The surface we are looking at belongs to a ribonuclease PIN domain-containing protein. It is a patchwork of loops and helices, rich in acidic side chains, with small nonpolar patches between them. A minibinder of 67 residues covers it.

Here is the target: MYVLDSSAFIHDFHTTEQTATIPLVREELEDESAYRYDAMEGSGMHIHIPNDDTTEKVERAARESGDLEVLSNTDVRLVAASFELDATLVTDDYAMQNVAEKLNVAVEVIAREGIDEQRQWLYQCQGCGREFDEEKDRCPICGSELARKNPS

And here is the starting binder: NLLFRDPRFYEAIKSFVRGENLEEILRRYGISPEEFKEAAREFLDYRYRRGRLSKRTYNRRIRRLDQ

Predicted structure:
């Protein structure tokens, strides 16, 4: 079983395994990723609400690992749901990995670059190397110029 | 991004988020100031765009990073 972070719907993650998610994830999705979520829910994806006791266990583990200040309410609940369901958490976010490991929750990390290769990035920042799917005057992260990336 | 796959950068970002001194963090993990600022900004920007970081907290952390 997989517990899906919002990144799984944004990056169109596919699996034949059983899937679950939490209600807060739906609130983060728009347009195509929201359509994917709704389609998966209609096809039998489980919506899980983790217990407060498990949520507190996750927060305690996060405090011990030094991750508590970087975790959101959504992050904590995703780890808690994965723990309760004995499921693998699917995400592109490093913030949950340390806490998940401490609780023996397996994590499958969606590689942003691997998924983005399927979307074919068109522009690349010449300063930091970040890639974008639309032209911008400057990189929104470091302020350097973008150059068109040619497919090879 | 190599910065997201190197555990030093995430551990350094955690220390920064907790309010630790940036110079001490950089020395502890052997990270250049330029590399850290790039990785931390990318981390904070992504979490903010995803709705996992409030605007107030994002702005506060970015201001500290740019000091």
């Amino acid at each position: 079983m997989y517990v899906l972070d919002s990144s799984a719907f944004i990056h169109d993650f596919h699996t034949t395994e059983q899937t679950a998610t939490i209600p807060l994830v739906r609130e983060e999705l728009e347009d195509e990723s929201a359509y994917r979520y709704d389609a998966m829910e209609g096809s039998g994806m489980h919506i899980h609400i983790p217990n407060d006791d498990t949520t507190e266990k996750v927060e305690r583990a996060a405090r011990e690992s030094g991750d508590l200040e970087v975790l959101s309410n959504t992050d904590v609940r995703l780890v808690a749901a994965s723990f309760e369901l004995d499921a693998t958490l699917v995400t592109d976010d490093y913030a949950m990995q340390n806490v998940a490991e401490k609780l023996n929750v397996a994590v499958e990390v969606i590689a942003r670059e691997g998924i983005d290769e399927q979307r074919q990035w068109l522009y690349q920042c010449q300063g930091c190397g970040r890639e974008f799917d639309e032209e911008k005057d400057r990189c929104p992260i470091c302020g350097s110029e973008l150059a068109r990336k040619n497919p090879s | 991004n190599l910065l997201f796959r190197d555990p030093r950068f995430y551990e350094a970002i955690k220390s920064f988020v907790r309010g630790e001194n940036l110079e001490e963090i950089l020395r502890r993990y052997g990270i250049s100031p330029e590399e850290f600022k790039e990785a931390a900004r990318e981390f904070l920007d992504y979490r903010y765009r995803r709705g996992r970081l409030s605007k107030r907290t994002y702005n506060r952390r970015i201001r500290r990073l740019d000091q």

All structures and binding effects here are computed, so experiments might tell a different story.

From the binder's first helix, Tyr10, Lys14, Val17 and Arg18 meet the target's stretch from Ser65 to Val70. From its third helix and the following loop, Tyr46, Arg47, Arg50 and Arg52 face the target's Asp5, Glu28, Asp75, Asp92 and Asp93. We compare each mutant with its parent, the best design so far.

We begin with Arg50→Asn, which is likely a large setback. In the parent, Arg50 forms salt bridges with the target's Asp5 and Asp92 and a hydrogen bond with its Ser6. Asparagine is short and neutral, so it probably cannot replace them, though the mutant has no reliable bound structure to inspect.

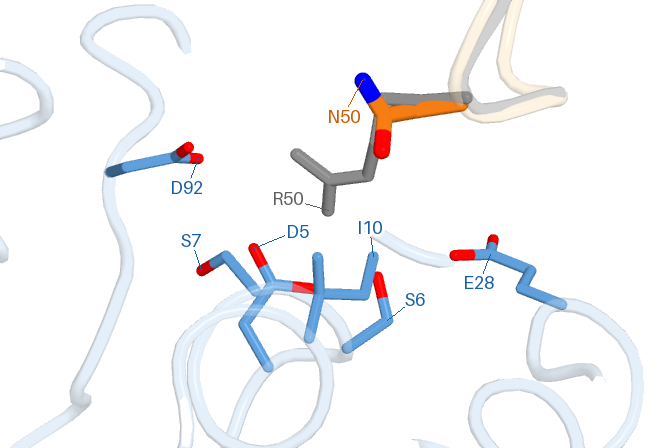
Arg50→Asn is overlaid on the parent's pose near target Asp5, Ser6 and Asp92, with the old side chain gray, the new one orange and target residues blue. Dashes in these pictures mark polar contacts in a single prediction; the text goes by what most predictions agree on, which may be fewer bonds.

Glu11→Asn is predicted to weaken binding. Glu11, in the first helix, only grazes the target's Asn98, yet the mutant cannot be placed with confidence. The contacts do not explain this loss.

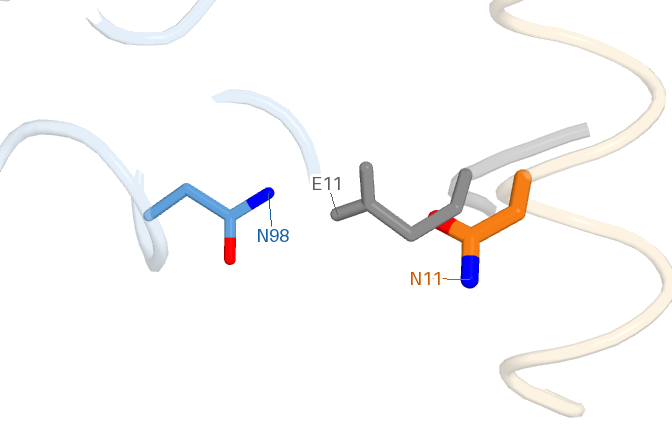
Glu11→Asn is shown beside target Asn98.

After Asn1→Lys/Arg52→Trp, we expect a large loss in affinity relative to the parent. Asn1 hardly reaches the target, whereas Arg52 pairs with its Asp5, Glu28 and Asp75, hydrogen-bonds to Ser6 and rests against Ser72 and Thr74. A bulky neutral ring seems ill suited to that acidic site, but no dependable pose emerges, and this mutant alone cannot separate the two mutations.

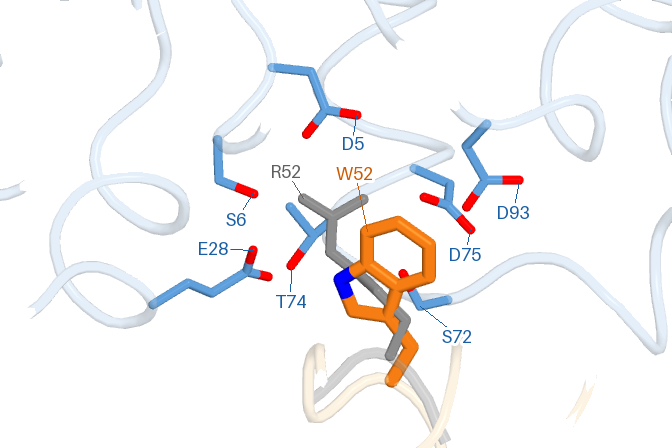
Arg52→Trp is overlaid on the parent's pose among target Asp5, Glu28 and Asp75.

For Lys14→Asp, the model expects binding to hold. Lys14 makes a salt bridge with the target's Asp67 and a hydrogen bond to its Ser65 backbone. Aspartate makes neither, and merely brushes target Ile115 in a different pose. That rearrangement may be how the binder tolerates a reversed charge. A tie leaves the parent in place.

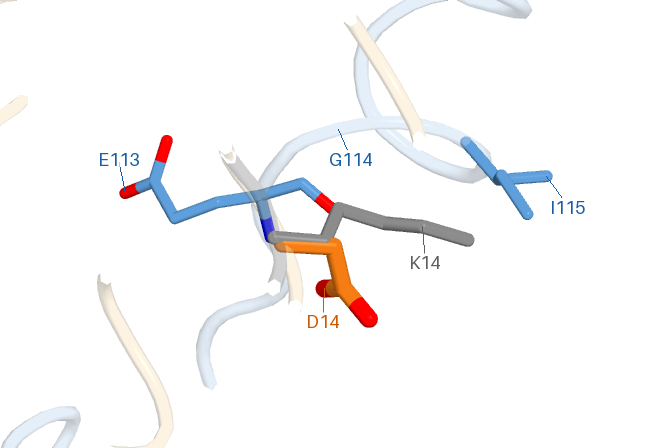
Lys14→Asp appears near target Glu113, Gly114 and Ile115, with the parent overlaid on the new pose.

Arg50→Lys is likely a wash. Lysine keeps the salt bridge to target Asp5, trades Asp92 for Asp93 and gives up the bond to Ser6. The binder moves, and its Phe4 loses a backbone hydrogen bond to target Tyr94. A long, positive side chain seems to be enough at position 50.

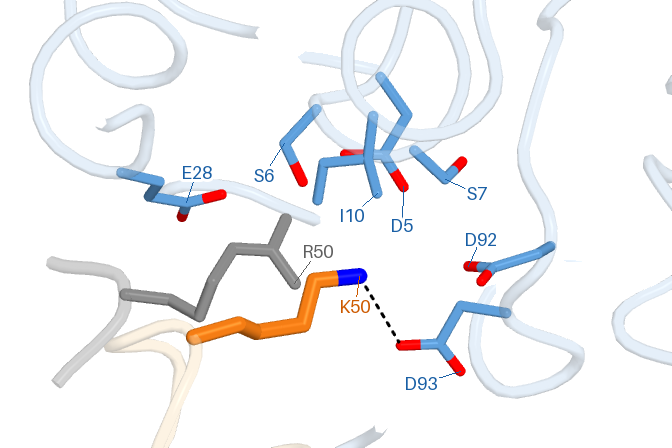
Arg50→Lys is shown with target Asp5, Asp92 and Asp93.

Phe4→Met has no appreciable effect on predicted binding. In the binder's opening loop, methionine lies against target Tyr94 as phenylalanine does, but without the backbone hydrogen bond. A shift brings the binder's Arg18 against target Glu69, which may compensate.

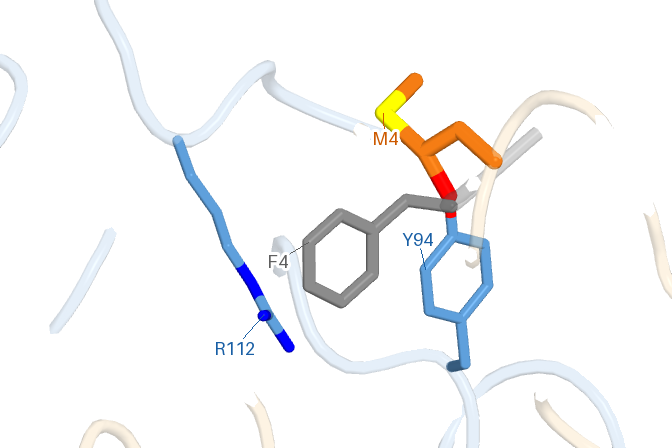
Phe4→Met is shown beside target Tyr94 and Arg112.

After Arg61→Tyr, the binder is expected to lose affinity relative to the parent. Arg61, in the fourth helix, hydrogen-bonds to the backbone of target Glu69, while tyrosine leans on Val70 instead. As the pose adjusts, the binder's Tyr10 leaves target Asp67 and Ala95 for Gln97, and its Phe4 loses the bond to Tyr94. The new contacts apparently fail to repay these losses.

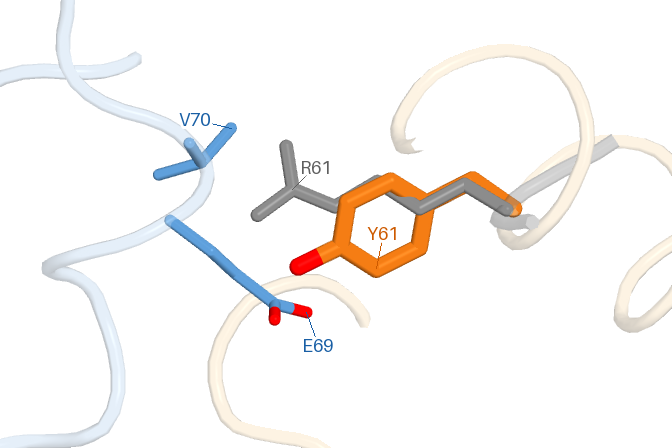
Arg61→Tyr appears near target Glu69 and Val70, with the parent overlaid on the new pose.

For Arg47→His, the model expects binding to fall sharply. Arg47 bridges the target's Asp75 and Asp93 and hydrogen-bonds to its Val70 backbone. The mutant finds no convincing placement, plausibly because histidine is shorter and mostly uncharged.

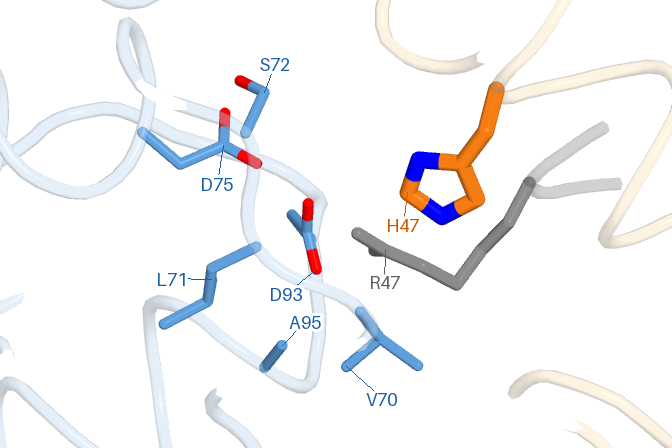
Arg47→His is shown among target Val70, Asp75 and Asp93.

Lys14→Asn/Arg47→Tyr is likely a setback. Asn14 keeps the bond to the target's Ser65 backbone but loses Asp67. In a shifted pose, Tyr47 settles against target Val70, Asp93 and Tyr94, hydrogen-bonding to Asp93 and the backbone of Tyr94 and Ala95. Both positions surrender their salt bridges, which may outweigh these gains, though we cannot apportion the blame.

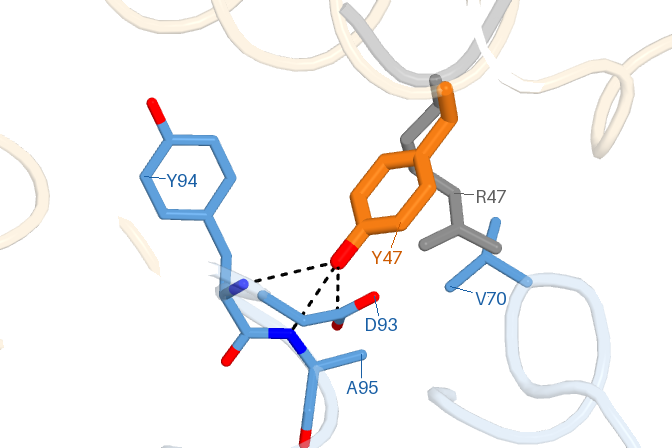
Arg47→Tyr appears with target Val70, Asp93, Tyr94 and Ala95, with the parent overlaid on the new pose.

Phe4→Tyr leaves predicted binding about where it is. The residue exchanges its contacts with target Tyr94 for a hydrogen bond to Arg112, which the binder's Leu2 now touches too. It looks like an even trade at a tolerant position.

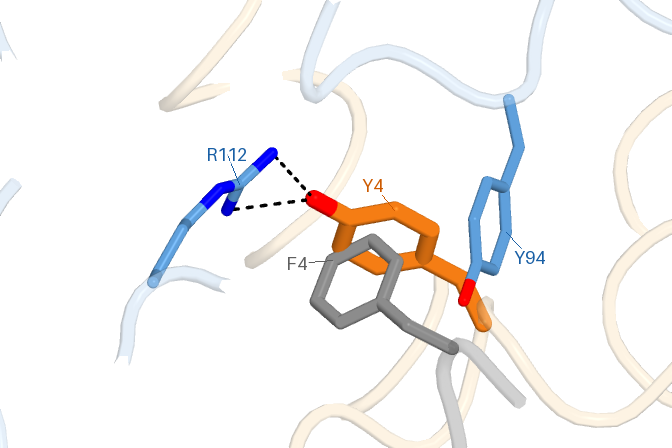
Phe4→Tyr is shown beside target Tyr94 and Arg112.

After Lys14→Arg, we expect a gain in affinity over the parent. Arginine preserves the bond to the target's Ser65 backbone and the salt bridge with Asp67, and in a shifted pose it also lies against Gly66 and Val70. Its broad guanidinium group probably adds packing while retaining the charge. This mutant becomes the parent.

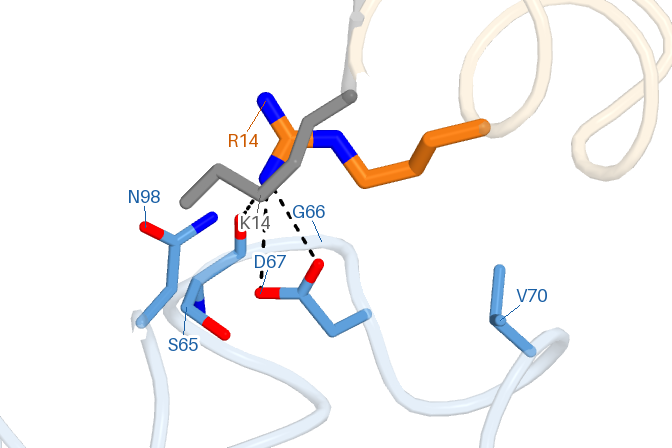
Lys14→Arg is shown with target Ser65, Gly66, Asp67 and Val70.

For Glu42→Lys/Phe43→Tyr, the model expects binding to rise. Both sit in the third helix. Position 42 has no lasting target contact before or after, and Tyr43 touches target Val70 less than Phe43 does. Meanwhile the binder's Pro7 replaces Phe4 against target Tyr94. These contacts offer no clear explanation, although a more positive binder may suit an acidic surface. We carry both mutations forward without crediting either alone.

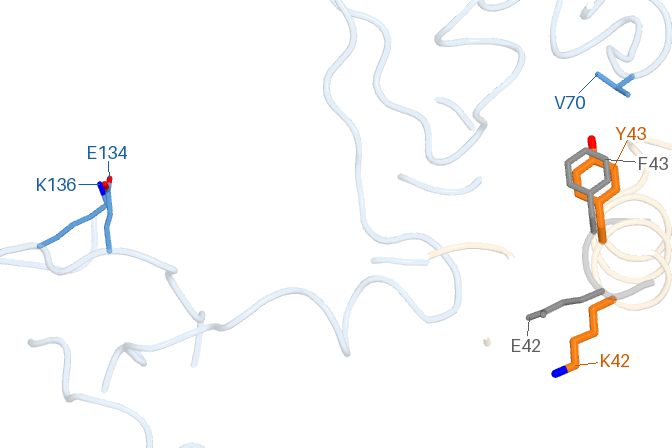
Glu42→Lys/Phe43→Tyr is shown with target Val70, Glu134 and Lys136.

Arg50→Asn, now on this new parent, is again likely a large setback. The salt bridge to target Asp92 disappears, and asparagine rests against Ile10 instead. Losing charge and reach seems costly in both backgrounds.

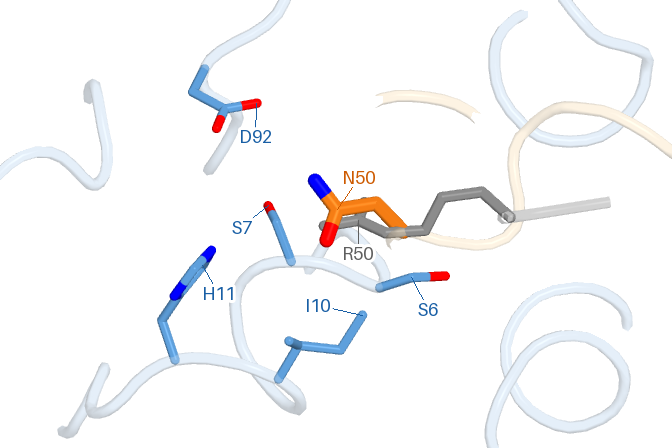
Arg50→Asn is shown near target Ser6, Ile10 and Asp92.

Asn1→Lys, by itself, is predicted to improve binding. Asn1 skims target Glu117, and lysine finds no stable partner. Nearby, however, the binder's Arg5 gains a salt bridge with target Asp92, a hydrogen bond to that residue's backbone and packing against Arg112. The benefit may therefore be indirect, and it points to Trp52 as the trouble in the earlier pair. Lys1 joins the parent.

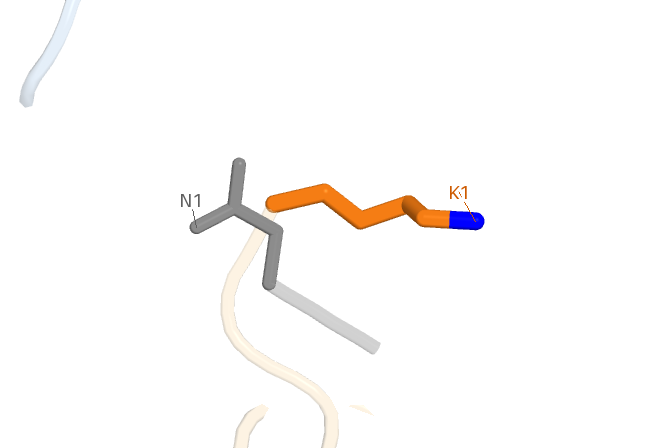
Asn1→Lys is shown with the parent overlaid on the new pose and no target residue near enough to draw.

After Arg52→Ala, the binder is expected to show a large loss in affinity. A methyl group cannot replace arginine's salt bridges to target Asp5, Glu28 and Asp75, and the mutant's placement is uncertain. Since both a tiny and a bulky replacement fare badly, the missing charge and hydrogen bonding are the probable cause.

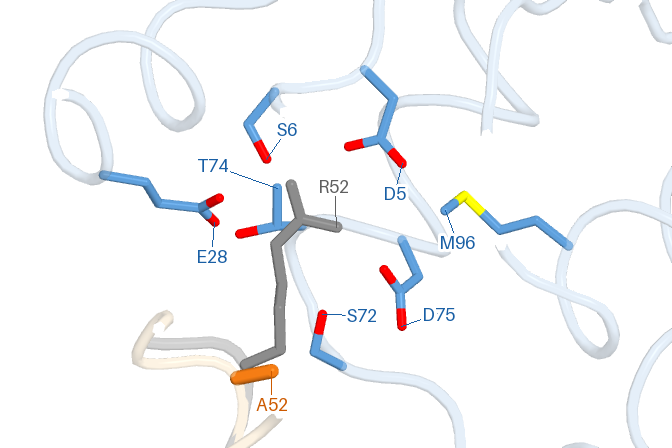
Arg52→Ala is overlaid on the parent's pose among target Asp5, Glu28 and Asp75.

For Arg14→Trp/Arg61→Gly, the model expects binding to fall steeply. Trp14 abandons target Ser65, Gly66 and Asp67 for Val70 and Ala95, and Gly61 loses the bond to the Glu69 backbone. The binder slides, and although its Arg18 picks up Asp67 and its Tyr43 reaches Asp93, its Arg5 lets go of Asp92 and its Tyr10 of Asp67. Glycine may also loosen the fourth helix, but either mutation could drive the loss.

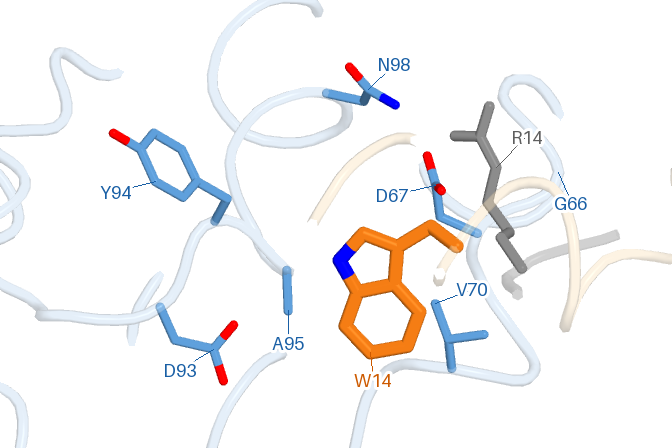
Arg14→Trp is shown with target Asp67, Val70 and Ala95.

Tyr46→Gln is likely a setback. Tyr46 hydrogen-bonds to target Asp92, while glutamine makes no persistent contact, perhaps because it falls short. The binder's Arg5 also loses its bond to the Asp92 backbone.

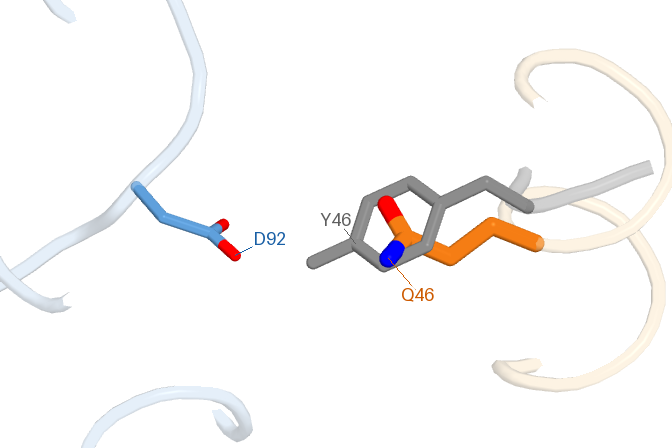
Tyr46→Gln is shown beside target Asp92.

Arg49→Lys has essentially no effect on modelled binding. This third-helix arginine only brushes target Phe132, and lysine has no regular partner, so there seems little to lose.

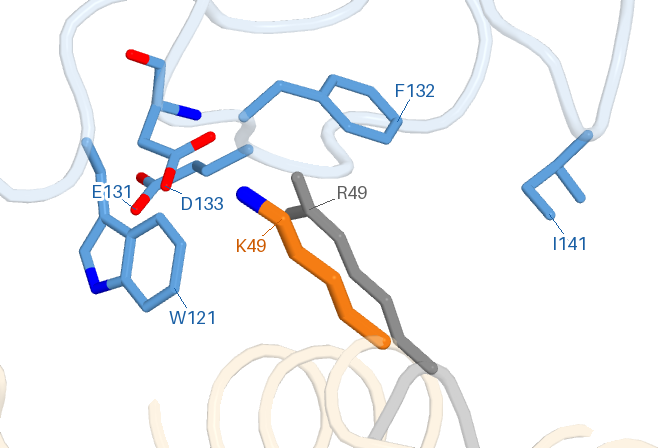
Arg49→Lys is shown near target Glu131, Phe132 and Asp133.

After Arg50→Met, we expect a loss in affinity relative to the parent. The pose shifts, and salt bridges to target Asp5 and Asp92 give way to packing against Ser6 and Ile10. That packing may explain why methionine costs less than asparagine, but only lysine, which keeps the charge, matches arginine.

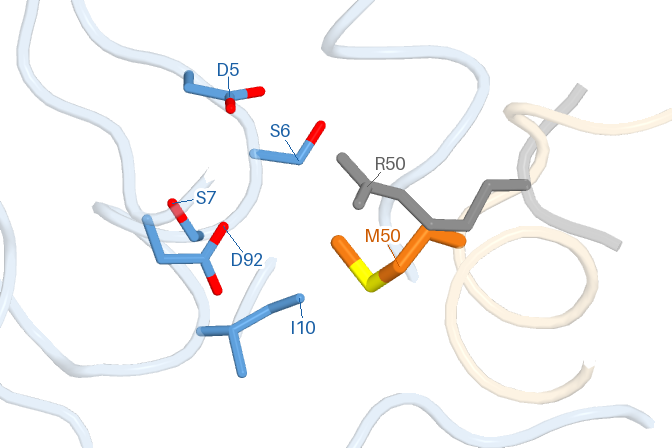
Arg50→Met is shown with target Asp5, Ser6, Ile10 and Asp92.

The best design overall thus carries Asn1→Lys/Lys14→Arg/Glu42→Lys/Phe43→Tyr. It is predicted to bind far better than the starting binder, with a confidently modelled interface.

Here is its sequence: KLLFRDPRFYEAIRSFVRGENLEEILRRYGISPEEFKEAARKYLDYRYRRGRLSKRTYNRRIRRLDQ

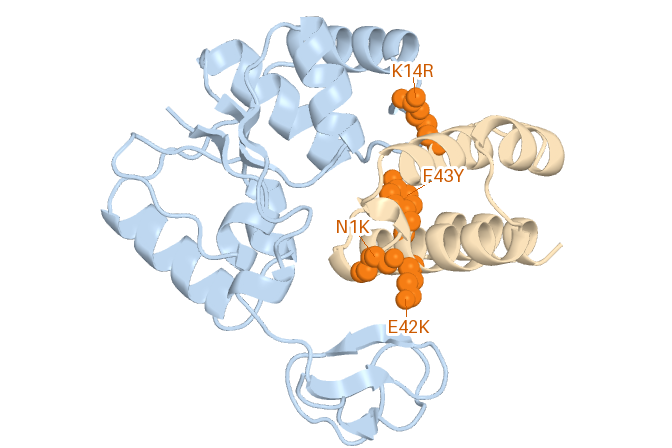
The whole final complex shows the target in pale blue and the binder in pale orange, with the side chains changed by Asn1→Lys/Lys14→Arg/Glu42→Lys/Phe43→Tyr as orange spheres.

So what does this target want? Above all, the predictions favor long, positive side chains reaching its acidic cluster: binder Arg47 at target Asp75 and Asp93, Arg52 at Asp5, Glu28 and Asp75, and arginine or lysine at position 50 beside Asp5. Around that core, they favor hydrogen-bond donors with reach, namely binder Tyr46 at target Asp92 and Arg61 at the Glu69 backbone. On the first helix they prefer Arg14, which joins Tyr10, Val17 and Arg18 along the target's Ser65 to Val70 stretch. They also favor Lys1, which accompanies the binder's Arg5 engaging target Asp92, and Lys42 with Tyr43 as a pair, while binder positions 4 and 49 tolerate the conservative changes tried. What they advise against is asparagine at position 11, giving up the hydrogen bonds from positions 46 and 61, and especially putting neutral side chains at 47, 50 or 52, even when these offer new packing.